# Mutating an antibody Fv against a Nocardioides ESAT-6-like protein

The target is an ESAT-6-like protein from Nocardioides: MTIALDHTAFDTGVSDVRTASLDLDERRRRLDRDVTGLLDGAWTGAAATAFGKAWTEWCEGADEAIAALAGMAELLEAAHDGLVRQDDASVDRTTRLAARLGGLG

The starting Fv, with its heavy (H:) and light (L:) chains each numbered sequentially, is: VH: EVQLQQSGPELVKPGASVKISCKTSGYIFISYGLYWVKQSLGKSLEWIGGNYPLSGSTTYKQFFKGKATLTVDKSSSTAYMELRSLTSEDSAVYYCARGRGYYSLYFPFWGQGTSVTVSS VL: DIVMTQSQKFMSTSVGDRVSVTCKSSQNPLYFLAWYQQKPGQSPKALIYSVSKRYSGVPDHFTGSGSGTDFTLTISNVQSADLAEYFCQQGFGETATFGGGTKLEIK

Structure prediction before any mutation:
């Protein structure tokens, strides 16, 4: 019975992580367009260098976070599928045993 | 370890289409952008475009719109590029490459390349 | 699109020398600048990203530098294994562009 209760909560958790990754993906894409639009052209000098370094570091962090959230959702889905297969195998063994012992069906 | 395994060499006639594949392993496929690069003999590298498998979006360099179609199959962790209406100018080695991060246009991982030869 | 120019197509050097491969962009790529090495018959190998950051496993005699629109890959104490073609690449915005390449040869 614990597995049946956990399936709904597990599915919700996987969906929440996947939604977070897609939300961050969209925010990252929107910011990229905004920053690119603001910087239109050949901006140079010390201010451009400082901004470019900070922006690059932020992009690297955001891209790592998107990858991690998407990866987490994939790994959780795979773990859940493994639990479902194990649970189904246990039910099948129990059903066969019951059929052998008394013909319950 | 990250691996990108491309389909084998193609010898094709002008006007035909070709579809080349890039099968990936060693990482979570949807977590990274996957891109294609053309290298003609004796010439530089040309970025074609890529897929962002998490969102399902695709990007192309303008020159390659209408020439290339980029798709992915998440269930097999495989990317595809179809080149249509082939001419001798399409003869090149084509690479797939994985980004450093999801949107990253830095390419730390490359396939072995697929040679496409268009001859009459 | 940002055009990347490597003005020297060929450079000759000797083992032990110091070589600088230059790259100029048509617009500031805001630190989205990378370097690749390609040997004949091989895929490109990534060396440097974000102007000056080396990937794991890349020898420290490869040094990236530059700012604005002018960038340099310096190869100190050149080894025979460093004989290759070198490409700069920008990745600012949604598209990437590569320089024309610089072939490094031994005298």
């Amino acid at each position: 019975m614990t597995i049946a209760l956990d399936h709904t909560a597990f599915d919700t958790g996987v969906s929440d992580v996947r939604t977070a990754s897609l939300d961050l993906d969209e925010r990252r894409r929107r910011l990229d367009r905004d920053v690119t639009g603001l910087l239109d052209g050949a901006w140079t000098g010390a201010a451009a260098t400082a901004f470019g370094k900070a922006w690059t570091e932020w992009c690297e962090g955001a891209d790592e976070a998107i990858a991690a959230l998407a990866g987490m959702a994939e790994l959780l889905e795979a773990a859940h599928d493994g639990l479902v297969r194990q649970d189904d195998a246990s039910v099948d063994r129990t059903t066969r045993l019951a059929a052998r012992l008394g013909g319950l069906g | 370890e990250v691996q990108l395994q491309q389909s084998g060499p193609e010898l094709v006639k002008p006007g035909a289409s070709v579809k080349i594949s890039c099968k990936t392993s060693g990482y979570i496929f949807i977590s990274y952008g996957l891109y294609w690069v053309k290298q003609s003999l004796g010439k530089s590298l040309e970025w074609i475009g890529g897929n962002y498998p998490l969102s399902g979006s695709t990007t192309y360099k303008q020159f390659f719109k209408g020439k290339a179609t980029l798709t992915v199959d998440k269930s097999s962790s495989t990317a595809y590029m179809e080149l249509r209406s082939l001419t001798s100018e399409d003869s090149a080695v084509y690479y797939c490459a994985r980004g450093r991060g999801y949107y990253s246009l830095y390419f730390p991982f490359w396939g072995q390349g697929t040679s496409v030869t268009v001859s009459s | 699109d940002i055009v990347m120019t490597q003005s020297q197509k060929f450079m000759s050097t000797s083992v032990g020398d110091r070589v600088s491969v230059t790259c100029k962009s048509s617009q500031n790529p805001l630190y989205f600048l990378a370097w690749y090495q390609q040997k004949p018959g091989q895929s490109p190998k990534a060396l440097i990203y974000s102007v000056s950051k080396r990937y794991s496993g890349v020898p420290d005699h490869f040094t990236g530098s530059g700012s604005g629109t002018d960038f340099t890959l310096t190869i100190s104490n050149v080894q025979s294994a460093d004989l290759a073609e070198y490409f700069c690449q920008q990745g600012f915005g949604e598209t990437a562009t590569f320089g024309g390449g610089t072939k490094l040869e031994i005298k």

All structures and changes in binding described here are computed predictions, not measurements.

## H:S55R

H:S55, in CDR-H2, only grazes the target's L22 and D25. Arginine here is predicted to leave binding about the same, and the starting design remains the incumbent. It forms a salt bridge with D25 but sits near the positive R29, while H:Y102 loses its contact with D25. These effects may cancel.

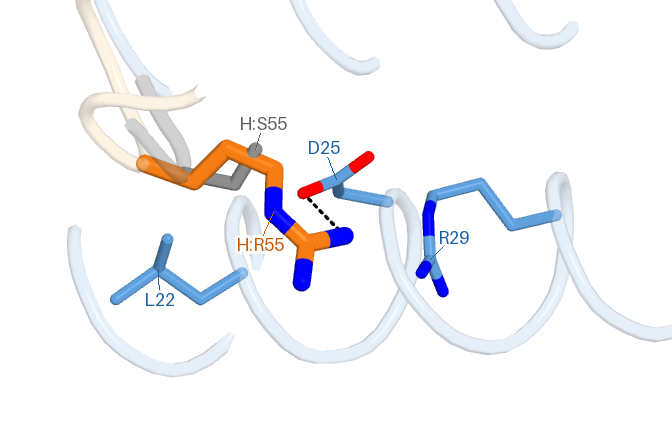
H:S55R beside L22, D25 and R29, with the old side chain gray, the new one orange and target residues blue. In every panel, a dashed line is a polar contact in that particular model; the text follows the consensus of the predictions, so the two can differ.

## H:S31Y/H:Y102L/L:F92L

H:S31 rests against A67 and hydrogen-bonds to the backbone of A67 and G71. H:Y102 lies against D25 and I66, and L:F92 against T36. Together the mutations are predicted to weaken binding greatly, and the mutant is dropped. It has no reliable modelled placement on the target. Tyrosine may be too bulky for the serine's place against the helix, but none of the three mutations can be singled out.

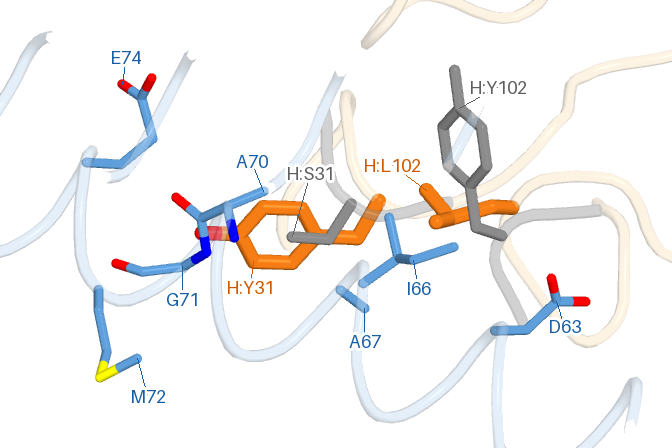
H:S31Y and H:Y102L, shown with D63, I66, A67 and G71.

## H:R100D

H:R100, in CDR-H3, lies just within reach of E60 and E64. Reversing its charge makes no appreciable difference to predicted binding, so arginine stays. The aspartate has no lasting target contact, while H:Y102 and H:Y103 both pick up D63. The position seems too peripheral in this design for its charge to matter much.

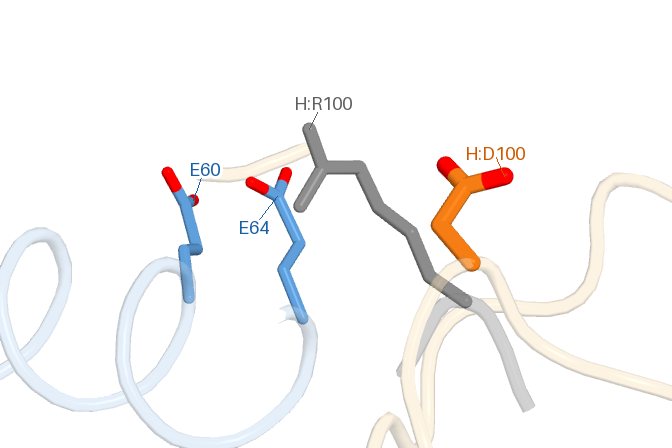
H:R100D near E60 and E64.

## H:L54G

H:L54, in CDR-H2, nestles against S21, L22 and A70. Removing its side chain is predicted to weaken binding, and the incumbent stands. Glycine makes no consistent contact, and new hydrogen bonds from the CDR-H3 backbone to D63 apparently fail to compensate. The likely cost is leaving this partly nonpolar patch uncovered, perhaps with added loop flexibility.

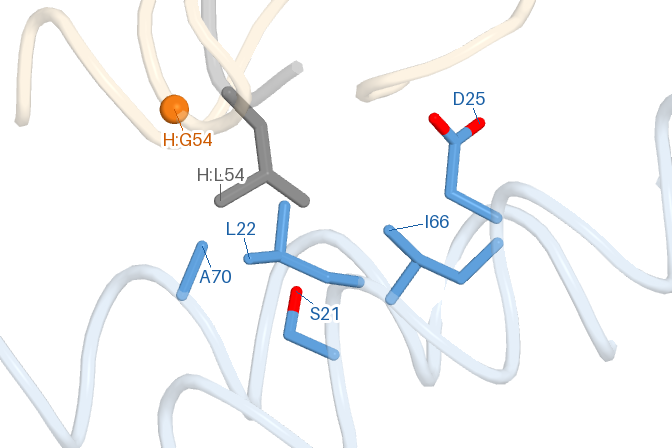
H:L54G facing S21, L22 and A70.

## L:Y31L

L:Y31, in CDR-L1, leans on T49 and K53. With leucine in its place, predicted binding strengthens, and this mutant becomes the incumbent. The leucine touches G52 and K53, and may fit more snugly over the flat spot that a glycine leaves on a helix. Farther away, H:S57 gains a hydrogen bond to R29 and H:R100 a salt bridge with E60, while some other contacts lapse, so the benefit need not be local.

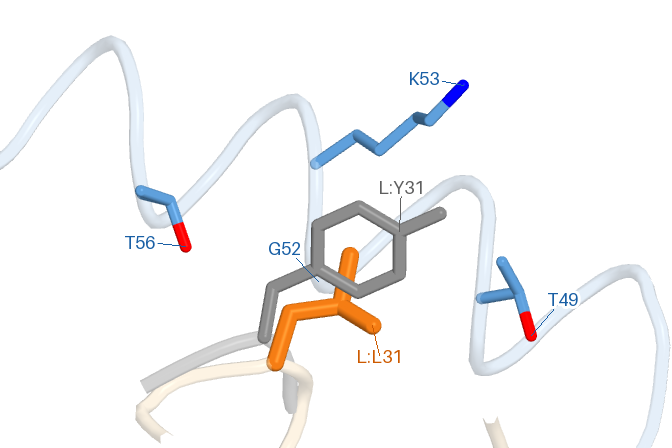
L:Y31L against T49, G52, K53 and T56.

## H:Y103R

H:Y103, in CDR-H3, hydrogen-bonds to D25 and lies along D25, R28, R29 and I66. The mutation is predicted to strengthen binding, and it joins L:Y31L in the incumbent.

The arginine still lies along D25, R28 and R29, but now forms a salt bridge with D25, and its backbone hydrogen-bonds to D63. H:R100 switches partners from E60 to E64. A long, positive side chain probably suits this spot because it keeps most of the packing while pairing with the acid, which seems to outweigh having R29 nearby.

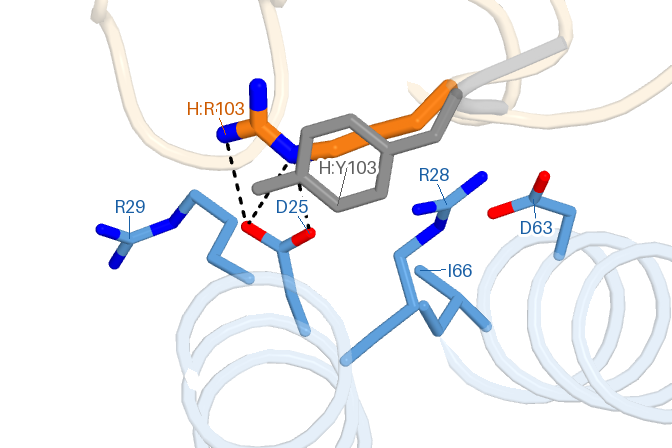
H:Y103R among D25, R28, R29, D63 and I66.

## L:F92R

L:F92, in CDR-L3, covers V35 and T36. Predicted binding holds about level with arginine, which is not adopted. The new side chain trades that packing for a salt bridge with D40, and the backbone hydrogen bonds from H:R103 and H:S104 to D63 disappear. The charge pair may merely repay what is lost.

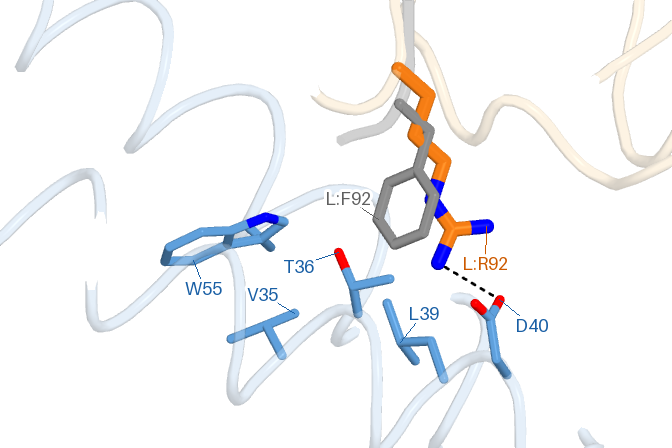
L:F92R near V35, T36, L39 and D40.

## H:Y102F

H:Y102 sets its ring against D25 and I66 and makes a backbone-to-backbone hydrogen bond with D63. Deleting the hydroxyl is predicted to have little effect on binding, and the incumbent is unchanged. Phenylalanine still meets D25 and I66, and touches D63 without the hydrogen bond. The ring, more than its hydroxyl, appears to do the work.

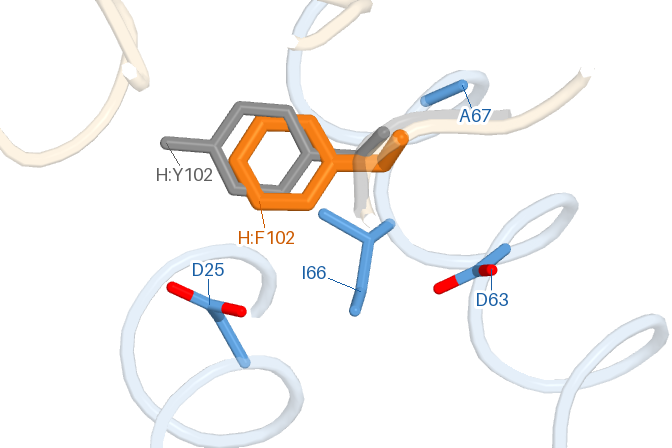
H:Y102F beside D25, D63, I66 and A67.

## L:Y49L

The framework residue L:Y49 just brushes E60. This mutant is predicted to bind about as well as the incumbent and is set aside. Leucine has no persistent contact with the target, which suggests that the tyrosine's glancing one contributes little.

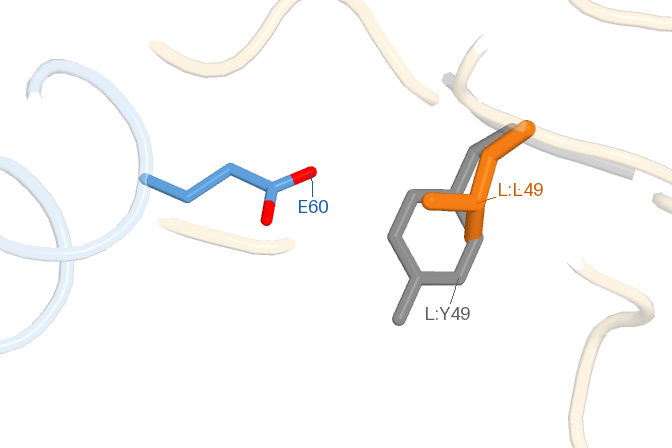
L:Y49L near E60.

## H:S31D/H:S104T/L:F32Y

H:S31 hydrogen-bonds to the backbone of A67 and G71, the backbone of H:S104 bonds to D63, and L:F32 sits on W55, T56 and C59. The combination is predicted to weaken binding sharply and is not kept. No dependable bound arrangement emerges. Aspartate cannot donate a side-chain hydrogen bond as serine does and brings negative charge toward an acidic helix, though the added methyl at H:104 or hydroxyl at L:32 could also be responsible.

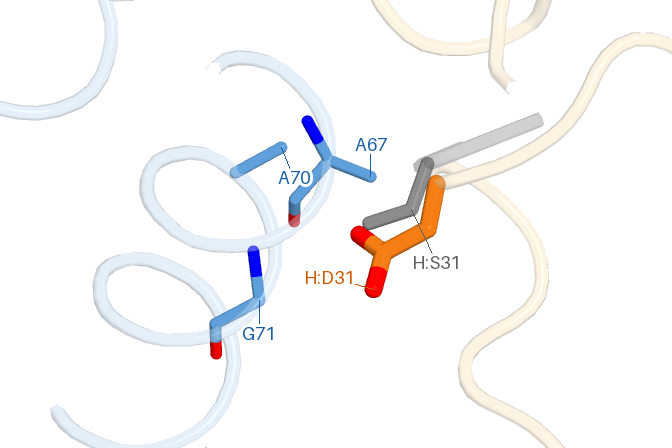
H:S31D next to A67, A70 and G71.

## H:L54N

H:L54 contacts S21, L22 and A70, as before. Asparagine, polar but similar in size, leaves predicted binding essentially unchanged, and leucine is retained. The asparagine keeps the A70 contact and hydrogen-bonds to S21. Read alongside the glycine mutant, this suggests that the site needs a side chain to occupy it, though not necessarily a hydrophobic one.

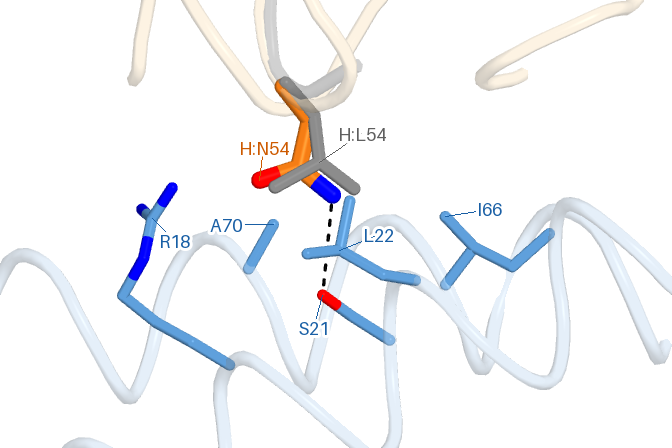
H:L54N with S21, L22 and A70.

## H:S55R/L:L30H/L:L31Y

H:S55 is still at the fringe of L22 and D25. L:L30 touches L39, F51 and G52, with its backbone hydrogen-bonded to T56. L:L31, which here reverts to the starting tyrosine, touches G52 and K53. The set is predicted to strengthen binding, and all three mutations pass into the incumbent.

H:R55 forms a salt bridge with D25 and a hydrogen bond to the L22 backbone, although it is again close to R29. L:H30 touches only L39, L:Y31 spreads over T49, K53 and T56, and L:F92 now reaches L39.

No single mutation can take the credit. H:S55R alone was neutral in the starting design, and leucine earlier outperformed tyrosine at L:31. The best residue at L:31 may depend on its neighbour at L:30, or H:R55 may behave differently alongside H:R103.

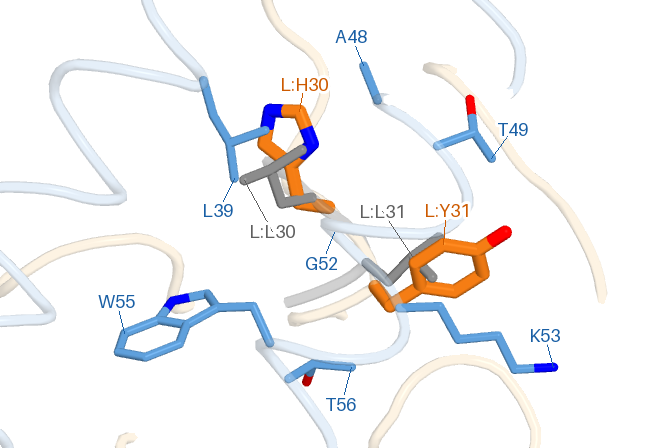
L:L30H and L:L31Y against L39, T49, G52, K53 and T56.

## H:L54K/H:R100S/H:R103M

H:L54 covers S21, L22 and A70, and H:R100 pairs with E64. H:R103 pairs with D25 while lying along R28 and R29. Predicted binding is far weaker for this mutant, so the incumbent stays. The Fv finds no convincing position on the target. Serine and methionine cannot form the arginines' salt bridges, and lysine puts charge on a partly nonpolar patch, but their shares of the loss are unknown.

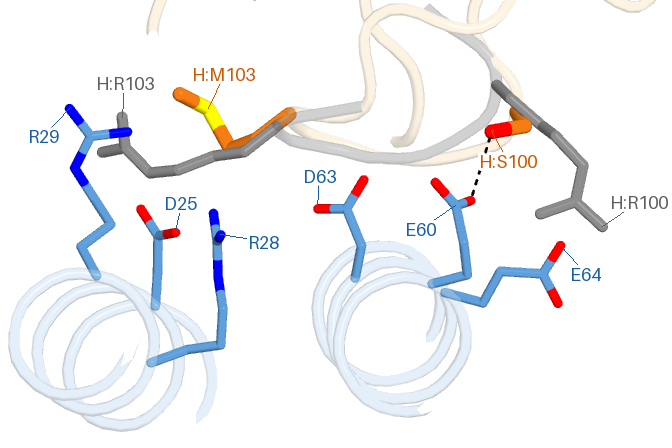
H:R103M and H:R100S, shown with D25, R28, R29, E60, D63 and E64.

## H:R55H/H:R103N/L:Y31R

H:R55 and H:R103 both form salt bridges with D25, while L:Y31 rests on T49, K53 and T56. Changing all three is predicted to weaken binding severely, and none is carried forward. The modelled complex is too uncertain to read contacts from. Plausibly, D25 suffers from losing both arginines while the new one at L:31 is repelled by K53, but this mutant cannot separate those effects.

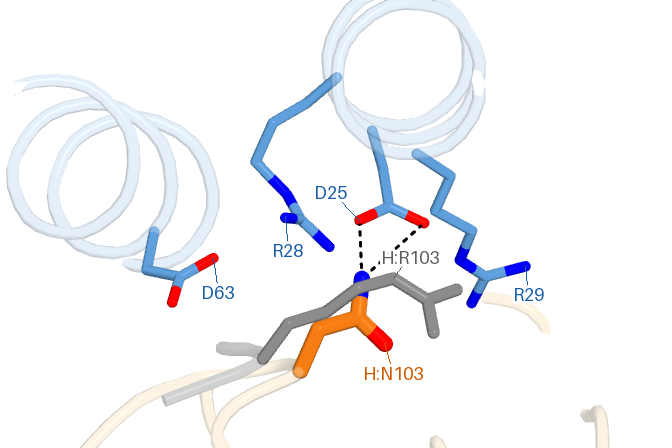
H:R103N near D25, R28, R29 and D63.

## L:S50G

L:S50, in CDR-L2, hydrogen-bonds to E60. The prediction for glycine is roughly unchanged binding, and serine stays. Glycine only skims E60, and the other contacts hold. The hydrogen bond seems dispensable, perhaps because L:K53 still pairs with the same glutamate.

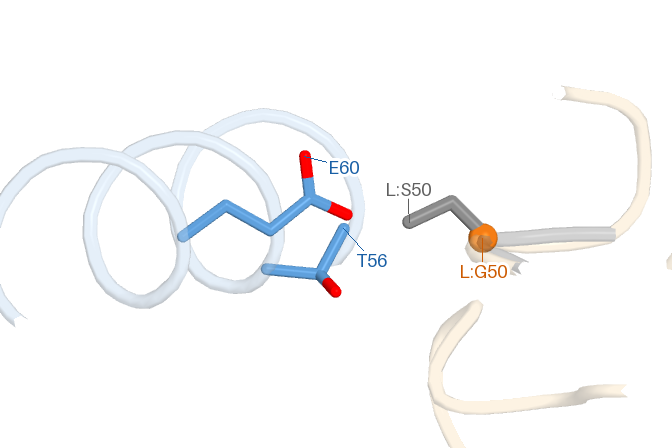
L:S50G beside T56 and E60.

## H:S31I/H:Y32L/L:K53N

H:S31 bonds to the backbone of A67 and G71, H:Y32 leans on A67, and L:K53 forms a salt bridge with E60. A large loss of binding is predicted, and the incumbent is retained. The mutant yields no trustworthy bound structure. Isoleucine lacks the serine's hydroxyl, leucine the tyrosine's ring and asparagine the lysine's charge, and any of these could matter.

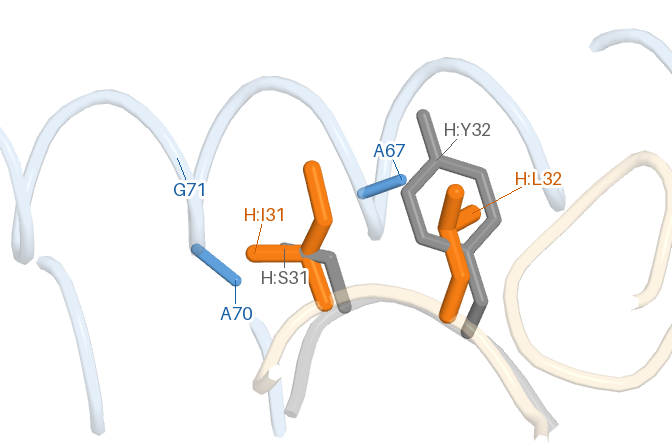
H:S31I and H:Y32L facing A67, A70 and G71.

## The resulting design

The best design carries H:S55R/H:Y103R/L:L30H, with L:31 back at tyrosine. It is predicted to bind far more strongly than the starting Fv, and its interface is modelled with confidence.

Its sequence is: VH: EVQLQQSGPELVKPGASVKISCKTSGYIFISYGLYWVKQSLGKSLEWIGGNYPLRGSTTYKQFFKGKATLTVDKSSSTAYMELRSLTSEDSAVYYCARGRGYRSLYFPFWGQGTSVTVSS VL: DIVMTQSQKFMSTSVGDRVSVTCKSSQNPHYFLAWYQQKPGQSPKALIYSVSKRYSGVPDHFTGSGSGTDFTLTISNVQSADLAEYFCQQGFGETATFGGGTKLEIK

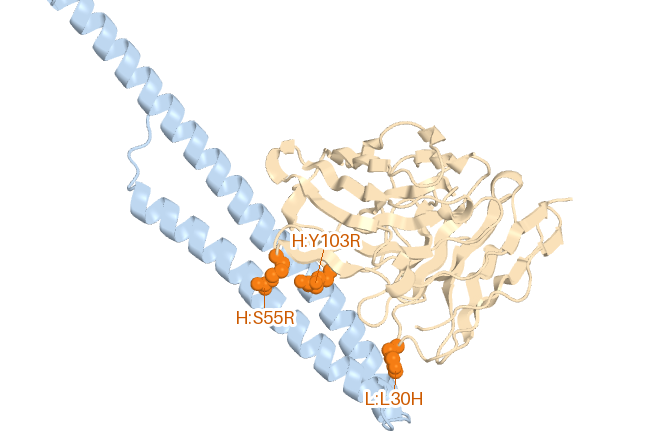
The whole final complex, with the target pale blue, the binder pale orange and side chains that differ from the start as orange spheres.

## What the target wants from a binder

The predictions favor long, positive side chains aimed at D25. The clearest case is arginine at H:103, which also lies along R28 and R29; arginine at H:55 has support only in combination. Nearby, they favor a medium-sized side chain at H:54, leucine or asparagine, over S21 and A70. Either tyrosine or phenylalanine serves at H:102 against I66, while the CDR-H3 backbone engages D63.

Keeping serine at H:31, tight against A67 and G71, is the cautious choice. Every mutant that replaces it is predicted to bind far more weakly, although each carries other mutations too. H:I28 extends this contact to E74 and L75 and remains untested.

In the light chain, the favored design covers L39 with L:H30, the T49 to T56 stretch with L:Y31, and W55 and C59 with L:F32, while L:K53 pairs with E60. Tyrosine and leucine each have support at L:31, depending on context.

The predictions argue against emptying H:54 and, less directly, against stripping the arginines from D25. An extra salt bridge is no guarantee of stronger predicted binding when it displaces packing, as at L:92. The single substitutions tried at H:100, L:49 and L:50 make little predicted difference.